# Nanobody variants against a DUF3081 family protein

The target was a DUF3081 family protein from Bacteroidales.

Target sequence: MIRKFISYIKKQLNNQSYTYTLHENTKYVHSMYVDIDNDTNLGRVTLWDDNSCVMEILNIKTENYLLCERYEFTSFDELIEKFNNFYSILSTQ

Starting nanobody, numbered sequentially along the chain: QLQLVESGGGLVQAGGSMRLSCAASRNISGYFMGWHRQAPGKQRELVAKILGSNPKYADSVKGRFTISRDNTKNTVYLQMNSLKVEDTAVYYCAASELFGPGEYWGQGTQVTVSS

This is the structural model for those sequences.
Amino acid sequence: MIRKFISYIKKQLNNQSYTYTLHENTKYVHSMYVDIDNDTNLGRVTLWDDNSCVMEILNIKTENYLLCERYEFTSFDELIEKFNNFYSILSTQ
Amino acid sequence: QLQLVESGGGLVQAGGSMRLSCAASRNISGYFMGWHRQAPGKQRELVAKILGSNPKYADSVKGRFTISRDNTKNTVYLQMNSLKVEDTAVYYCAASELFGPGEYWGQGTQVTVSS
Repeated sequence: MIRKFISYIKKQLNNQSYTYTLHENTKYVHSMYVDIDNDTNLGRVTLWDDNSCVMEILNIKTENYLLCERYEFTSFDELIEKFNNFYSILSTQ
Repeated sequence: QLQLVESGGGLVQAGGSMRLSCAASRNISGYFMGWHRQAPGKQRELVAKILGSNPKYADSVKGRFTISRDNTKNTVYLQMNSLKVEDTAVYYCAASELFGPGEYWGQGTQVTVSS
């Protein structure tokens, strides 16, 4: 799930400002987070190997969270649906 | 995990200027960065904070102090102008994780303003 999400992010965020960090033990990835920022909002998606995630968006000007939600999912398509909603909110002024 | 090291403090005459630096051991883009100060016998107070490129200041320092950050150098600055004796304090660099519970503090740097 995590490696598949990394591949998806690399394809979808072409020329976007993002970084990601892996938490791994003996080359097995237990969790990861990706930071996605623009001039308006700071965003993070955290993903664990138990198919849970947290999606967070902080507005730079107001210093308020626009999104701070935890999801559990059963499929990659469900994760991507949540991520698309995250990215839509992140991109809004 | 995040280590913060302040520098640039010292003795300065009233009306003078001084620039403090805070070097971080890691990328600071994921943090709320700020400067606090503690004068003798007083509580520690927020002086300035910065989120991204958006600075905010305590009323007592507005127009005299400027906070800035350089993410390529992992460094936060506090430019202090028109210094007053009441600005005498230990100045602390602080970082709060945007997306986590971590709060990190430097050891502080003494600023002494003499008349």

Every structure and every effect on binding described here was computed, and none was measured.

## The CDR3 loop and its neighbours

The first candidate carried the binder edit F99→M, which was predicted to leave the nanobody a far poorer binder than its parent, the starting design. In that parent, F99 of CDR3 lay against target residues L42, G43, R44, E56, L58 and Y65, a patch formed mostly by strands. With methionine, the nanobody could not be placed on the target with confidence. Methionine is hydrophobic but flexible, and it probably could not replace the broad, rigid face of the ring.

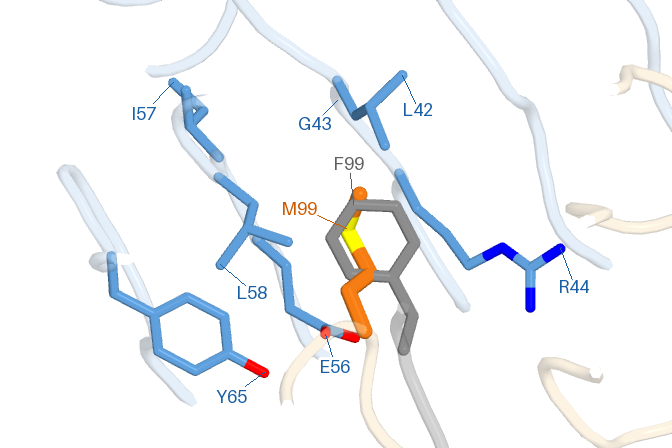
Binder edit F99→M, with the old side chain in gray, the new one in orange, and target residues including L42, R44, L58 and Y65 in blue. Each close-up shows one of several predicted models, with close polar atoms joined by dashes; the text goes by what most predictions agree on, which may be fewer bonds.

With L98→G, at the adjacent CDR3 position, predicted binding suffered greatly. The parent's L98 had rested on target L42 while its backbone formed a hydrogen bond to target Y65, but the glycine candidate had no reliable binding arrangement. Glycine removes the side chain and makes the backbone more flexible, so the edit may have both cost a hydrophobic contact and unsettled the loop that presented F99.

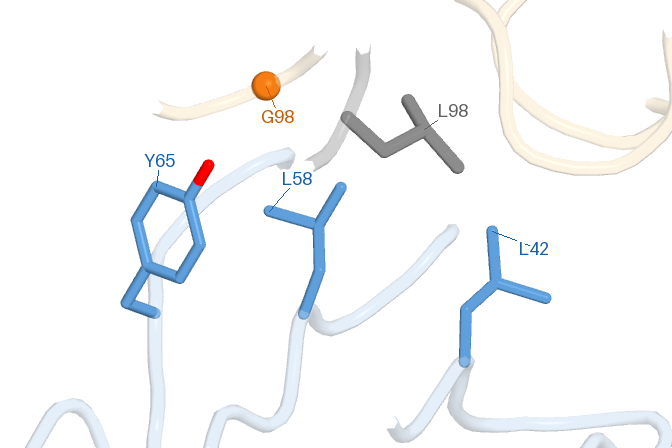
Binder edit L98→G, laid onto the parent's pose beside target L42, L58 and Y65.

The next candidate combined L51→K and K56→N in CDR2 with F99→W. What these edits did to modelled binding was weaken it severely. Binder L51 had touched target L42, L58, I60 and E63, and binder K56 had lain against E63 and formed a salt bridge with it. No dependable complex emerged after the edits. A charge placed among hydrophobic residues, a lost salt bridge and an oversized ring were all plausible causes, and their effects could not be separated.

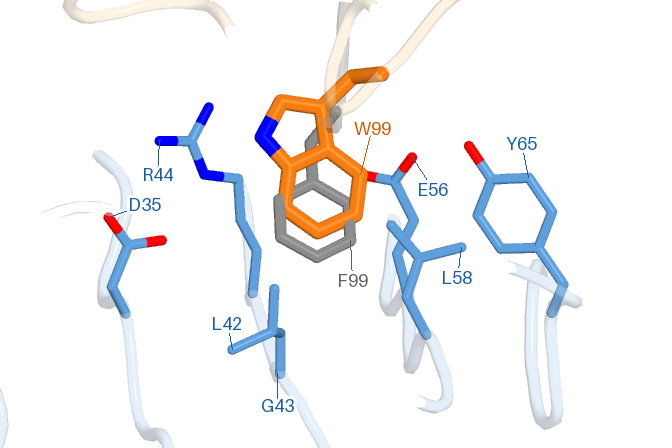
Binder edit F99→W, shown with target residues including D35, L42, R44, L58 and Y65.

## Aromatic contacts in CDR1 and CDR3

The starting design, still the parent, was next altered by F32→Y in CDR1. Its predicted grip on the target was thereby kept about as it was. Binder F32 had leaned on target E63, and tyrosine preserved that contact while adding a hydrogen bond to the same glutamate. However, binder K49 lost its salt bridge to E63, and binder K56 no longer nestled against it. The gain and the losses may have cancelled, as can happen when several side chains share a partner. The edit was not carried forward.

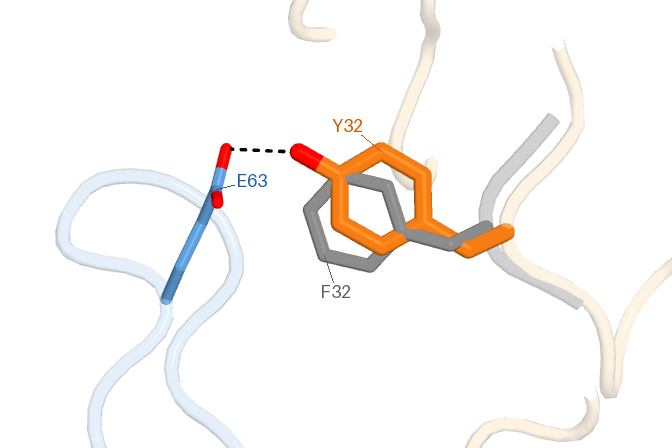
Binder edit F32→Y next to target E63.

Against the parent, the combination of F32→H, N54→D and F99→N was predicted to give a much poorer binder. The original residues had supplied, respectively, the contact with target E63, a hydrogen bond to the backbone of target I60, and the aromatic cover over the strands. The candidate's position on the target was too uncertain for new contacts to be assigned. Given the result with methionine, a small polar residue at binder position 99 was a likely contributor, although the other edits could also have done harm.

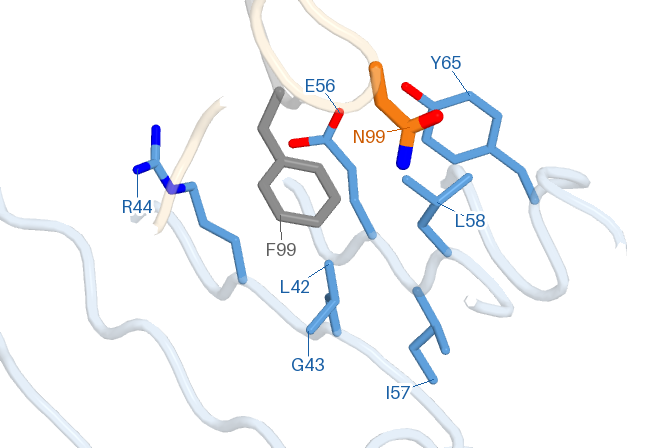
Binder edit F99→N, superimposed on the parent's pose near target L42, R44, E56, L58 and Y65.

As for F99→I alone, computed binding again suffered heavily. The ring's contacts with target L42, L58, Y65 and their neighbours gave way to a complex that could not be modelled with confidence. Isoleucine is strongly hydrophobic, but it is shorter than phenylalanine and branches close to the backbone. Together with the methionine result, this suggested that the patch required a particular shape as well as a nonpolar surface.

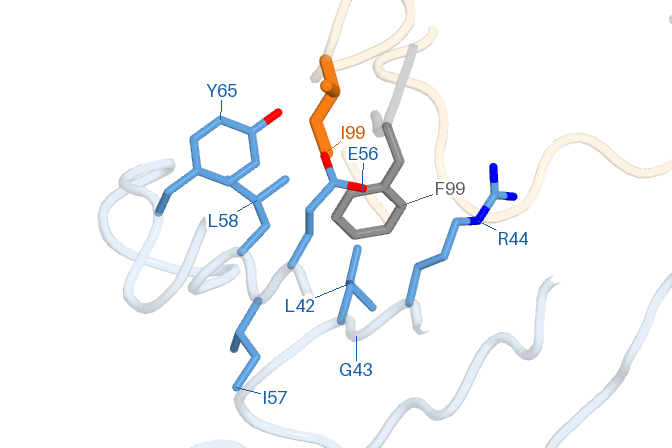
Binder edit F99→I, overlaid on the parent's pose with target L42, G43, R44, L58 and Y65.

## The strand surface and the target loop at I60

Another candidate changed all three binder loops, through G30→R in CDR1, N54→V in CDR2 and L98→P in CDR3. What this did to predicted binding was strengthen it greatly, and the candidate became the parent.

Binder G30 had made no lasting contact with the target. Arginine reached along target D35, formed salt bridges with D35 and D37, and hydrogen-bonded to the backbone of G43, although it also approached the like charge of target R44. Binder V54 replaced the hydrogen bond to the backbone of target I60 with packing against that residue. Binder P98 retained leucine's contacts with target L42 and Y65.

Elsewhere, binder F32 gained contact with target L58, and binder K56 formed a hydrogen bond to the backbone of target K61 while ceasing to pack against E63. Binder L51 lost touch with target L58 and E63. Engaging the acidic pair D35 and D37 was an attractive explanation for the gain, but no single edit could be credited.

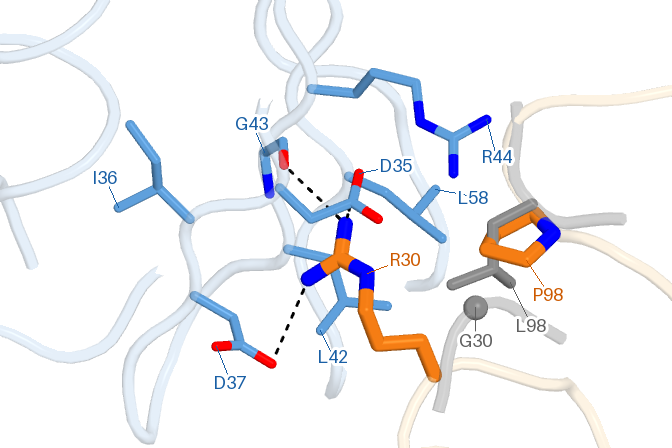
Binder edits G30→R and L98→P, with target residues including D35, D37, L42, R44 and L58.

The new parent was altered by V54→L in CDR2, and its modelled grip was thereby loosened. Valine had sat against target I60, whereas leucine lay against the adjacent K61. Both side chains are hydrophobic, so the longer, more flexible leucine may simply have fitted this target loop less well. Valine was retained.

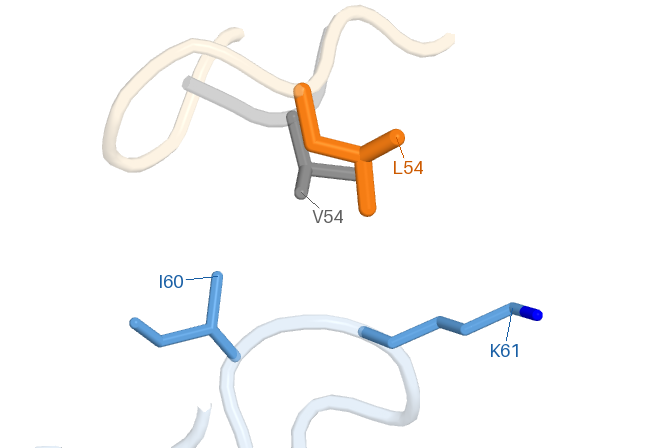
Binder edit V54→L beside target I60 and K61.

Compared with the parent, P98→V in CDR3 was predicted to make the nanobody a better binder. Proline had touched target L42 and made a backbone hydrogen bond to target Y65. Valine gave up that bond but contacted both L42 and L58, and the backbone of binder F99 gained a hydrogen bond to target R44. A branched nonpolar side chain suited the paired leucines, and release from the proline ring may have let the neighbouring backbone settle more favorably. The edit was carried forward.

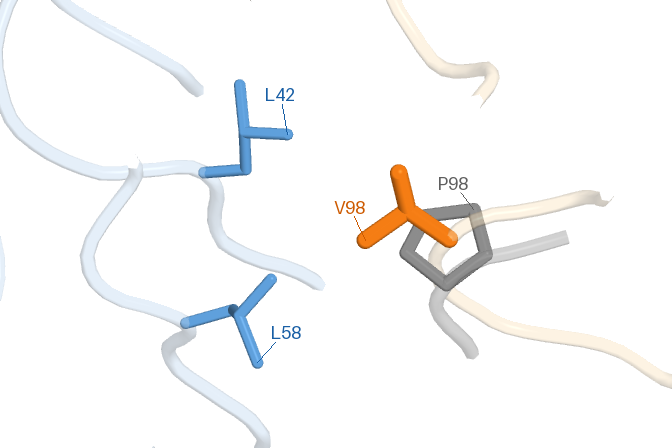
Binder edit P98→V with target L42 and L58.

What R30→Y in CDR1 then did to computed binding was strengthen it, and this candidate became the parent in turn. Arginine's salt bridges to target D35 and D37 disappeared, but so did its positive charge near target R44. Tyrosine spread against target D35, D37 and L42, and it hydrogen-bonded to D37 and to the backbones of I36 and G43. Although the aspartates might seem to call for a cation, their surroundings included both an arginine and a leucine. A neutral ring with a hydroxyl group probably matched that mixed surface better.

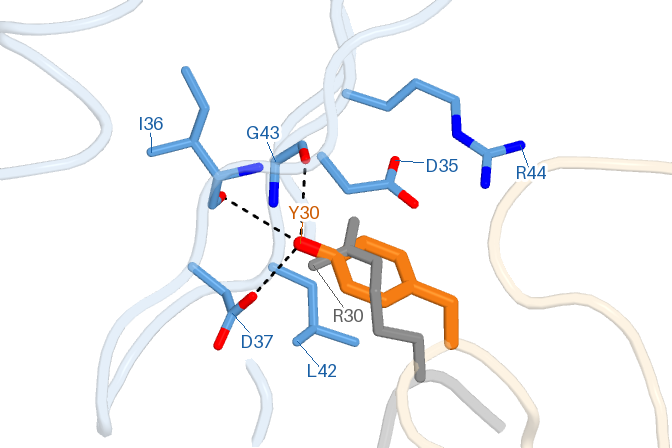
Binder edit R30→Y among target D35, I36, D37, L42, G43 and R44.

## Side chains around target L42 and L58

In the case of F99→L, predicted binding suffered severely. In the parent, which now held Y30, V54 and V98, the F99 ring touched target I57 as well as its original partners, and its backbone bonded to target R44. The leucine candidate yielded no trustworthy placement on the target. Like methionine and isoleucine, leucine lacks a flat aromatic face, and the contacts gained elsewhere apparently could not compensate.

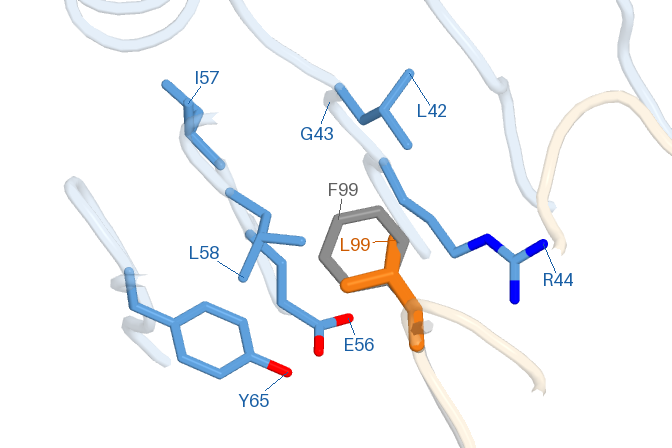
Binder edit F99→L, shown with target residues including L42, R44, I57, L58 and Y65.

The binder was next altered by L51→F in CDR2, which loosened its predicted grip considerably. Leucine had contacted target L42 and I60, and phenylalanine kept both while also reaching L58. Across the interface, however, binder Y30 lost its hydrogen bond to target D37, binder V54 came away from target I60, and binder K56 lost its hydrogen bond to the backbone of target K61. The larger ring seemed to gain its local contact by displacing other parts of the binder, and L51 was kept.

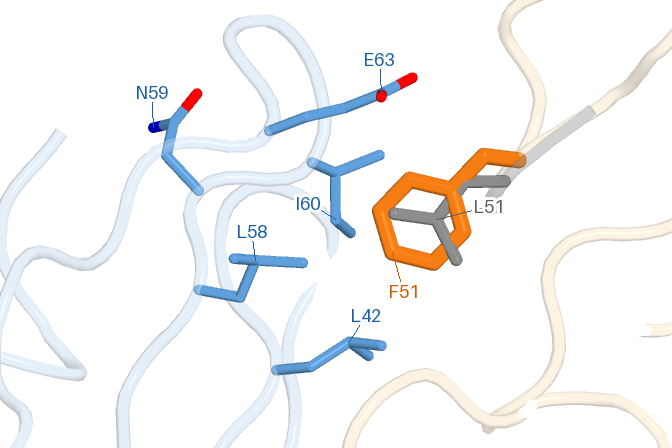
Binder edit L51→F near target L42, L58, N59, I60 and E63.

Against the same parent, F32→W in CDR1 was predicted to leave a poorer binder. Phenylalanine at this stage touched only target E63. Tryptophan maintained that contact, added a hydrogen bond to E63 and extended to target L58. These contacts did not explain the decline, and the edit was set aside.

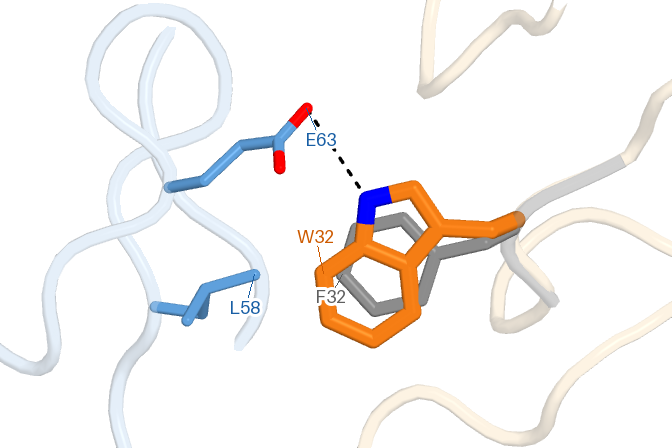
Binder edit F32→W with target L58 and E63.

## The CDR2 edge and the flanking loops

When G52→M and V54→M in CDR2 were combined with F99→Y, modelled binding suffered greatly. Binder G52 had only grazed target I60, V54 now rested on both I60 and K61, and F99 covered the strand patch. The candidate had no well-defined binding mode. The methionines could have crowded the target loop, or tyrosine's hydroxyl could have been hard to accommodate. Because F99→Y was never tested alone, its own effect remained unknown.

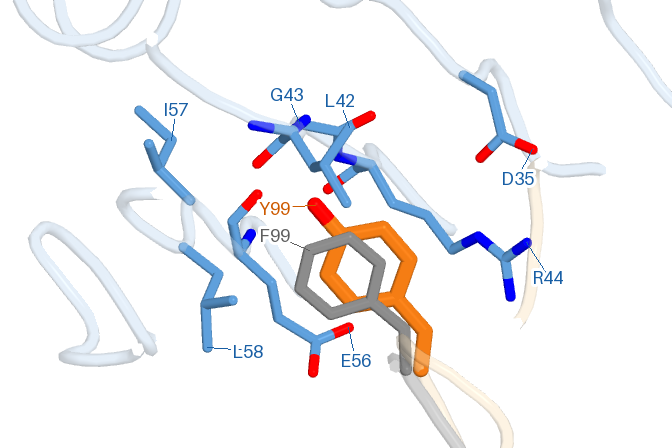
Binder edit F99→Y, laid onto the parent's pose near target D35, L42, R44, E56 and L58.

The edit V54→L was then tried in the parent containing Y30 and V98. What it did to predicted binding was weaken it, as before. This time leucine touched target I60 and K61 just as valine did, so the contacts offered no explanation, and the earlier loss of I60 could not account for both results. A subtler preference for valine's compact shape was possible, and valine stayed.

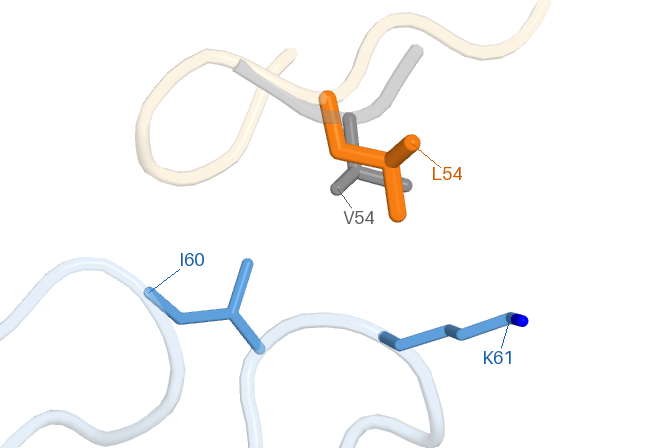
Binder edit V54→L alongside target I60 and K61.

The parent was also altered by Y30→R and F32→Y in CDR1 together with K56→R in CDR2. Its computed grip was thereby greatly loosened. Binder R30 traded tyrosine's contacts with target L42 and I36 for salt bridges to D35 and D37, again bringing a positive charge near target R44. Binder Y32 lay against target E63 without the hydrogen bond seen earlier. Binder R56 reproduced lysine's bonds to target E63 and the backbone of K61, while binder F99 lost contact with target I57. The earlier comparison at position 30 suggested that arginine caused part of the decline, but the share of each edit was unresolved.

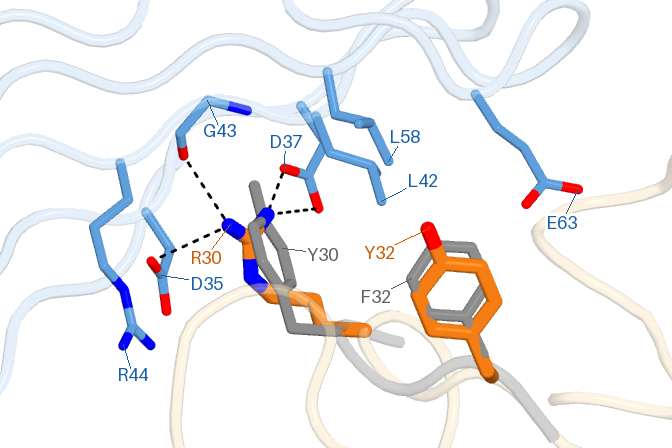
Binder edits Y30→R and F32→Y, with target residues including D35, D37, L42, R44 and E63.

## The interface as a whole

The best design was the candidate produced by R30→Y. It differed from the start by G30→Y, N54→V and L98→V, was predicted to bind far better, and had a confidently modelled interface.

Final nanobody: QLQLVESGGGLVQAGGSMRLSCAASRNISYYFMGWHRQAPGKQRELVAKILGSVPKYADSVKGRFTISRDNTKNTVYLQMNSLKVEDTAVYYCAASEVFGPGEYWGQGTQVTVSS

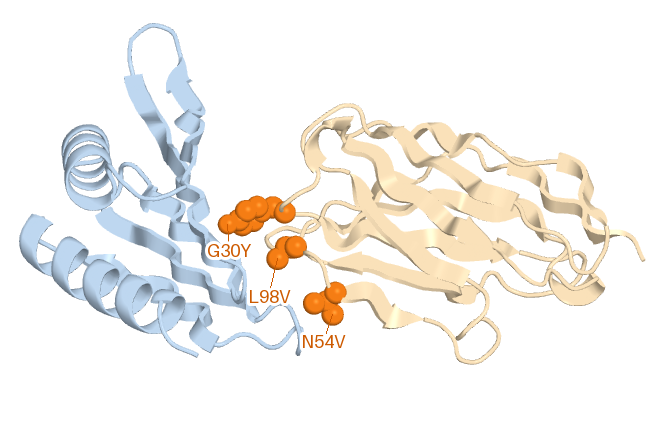
The whole final complex, with the target in pale blue, the binder in pale orange and the side chains that differ from the start as orange spheres.

The predictions favored a binder that covered the target's strands around L42 and L58 with closely fitting nonpolar side chains. Phenylalanine at binder position 99 was central, since methionine, isoleucine and leucine each fared far worse, as did every combination that replaced it. Beside it, position 98 favored valine over proline and leucine over glycine. Position 51 favored leucine over the bulkier phenylalanine.

Around this core, the predictions favored tyrosine over arginine at binder position 30, where a neutral ring could both pack and hydrogen-bond near target D35 and D37. Along the target loop from I60 to E63, they favored compact valine at binder position 54. Phenylalanine served at position 32, with tyrosine about equal when tried alone, and binder K49 and K56 supplied salt bridges to target E63, though neither lysine was tested on its own. The changes to avoid were removing the ring at 99, placing glycine at 98, and adding bulk with F51, L54 or W32, even where the larger side chain appeared to make an extra contact.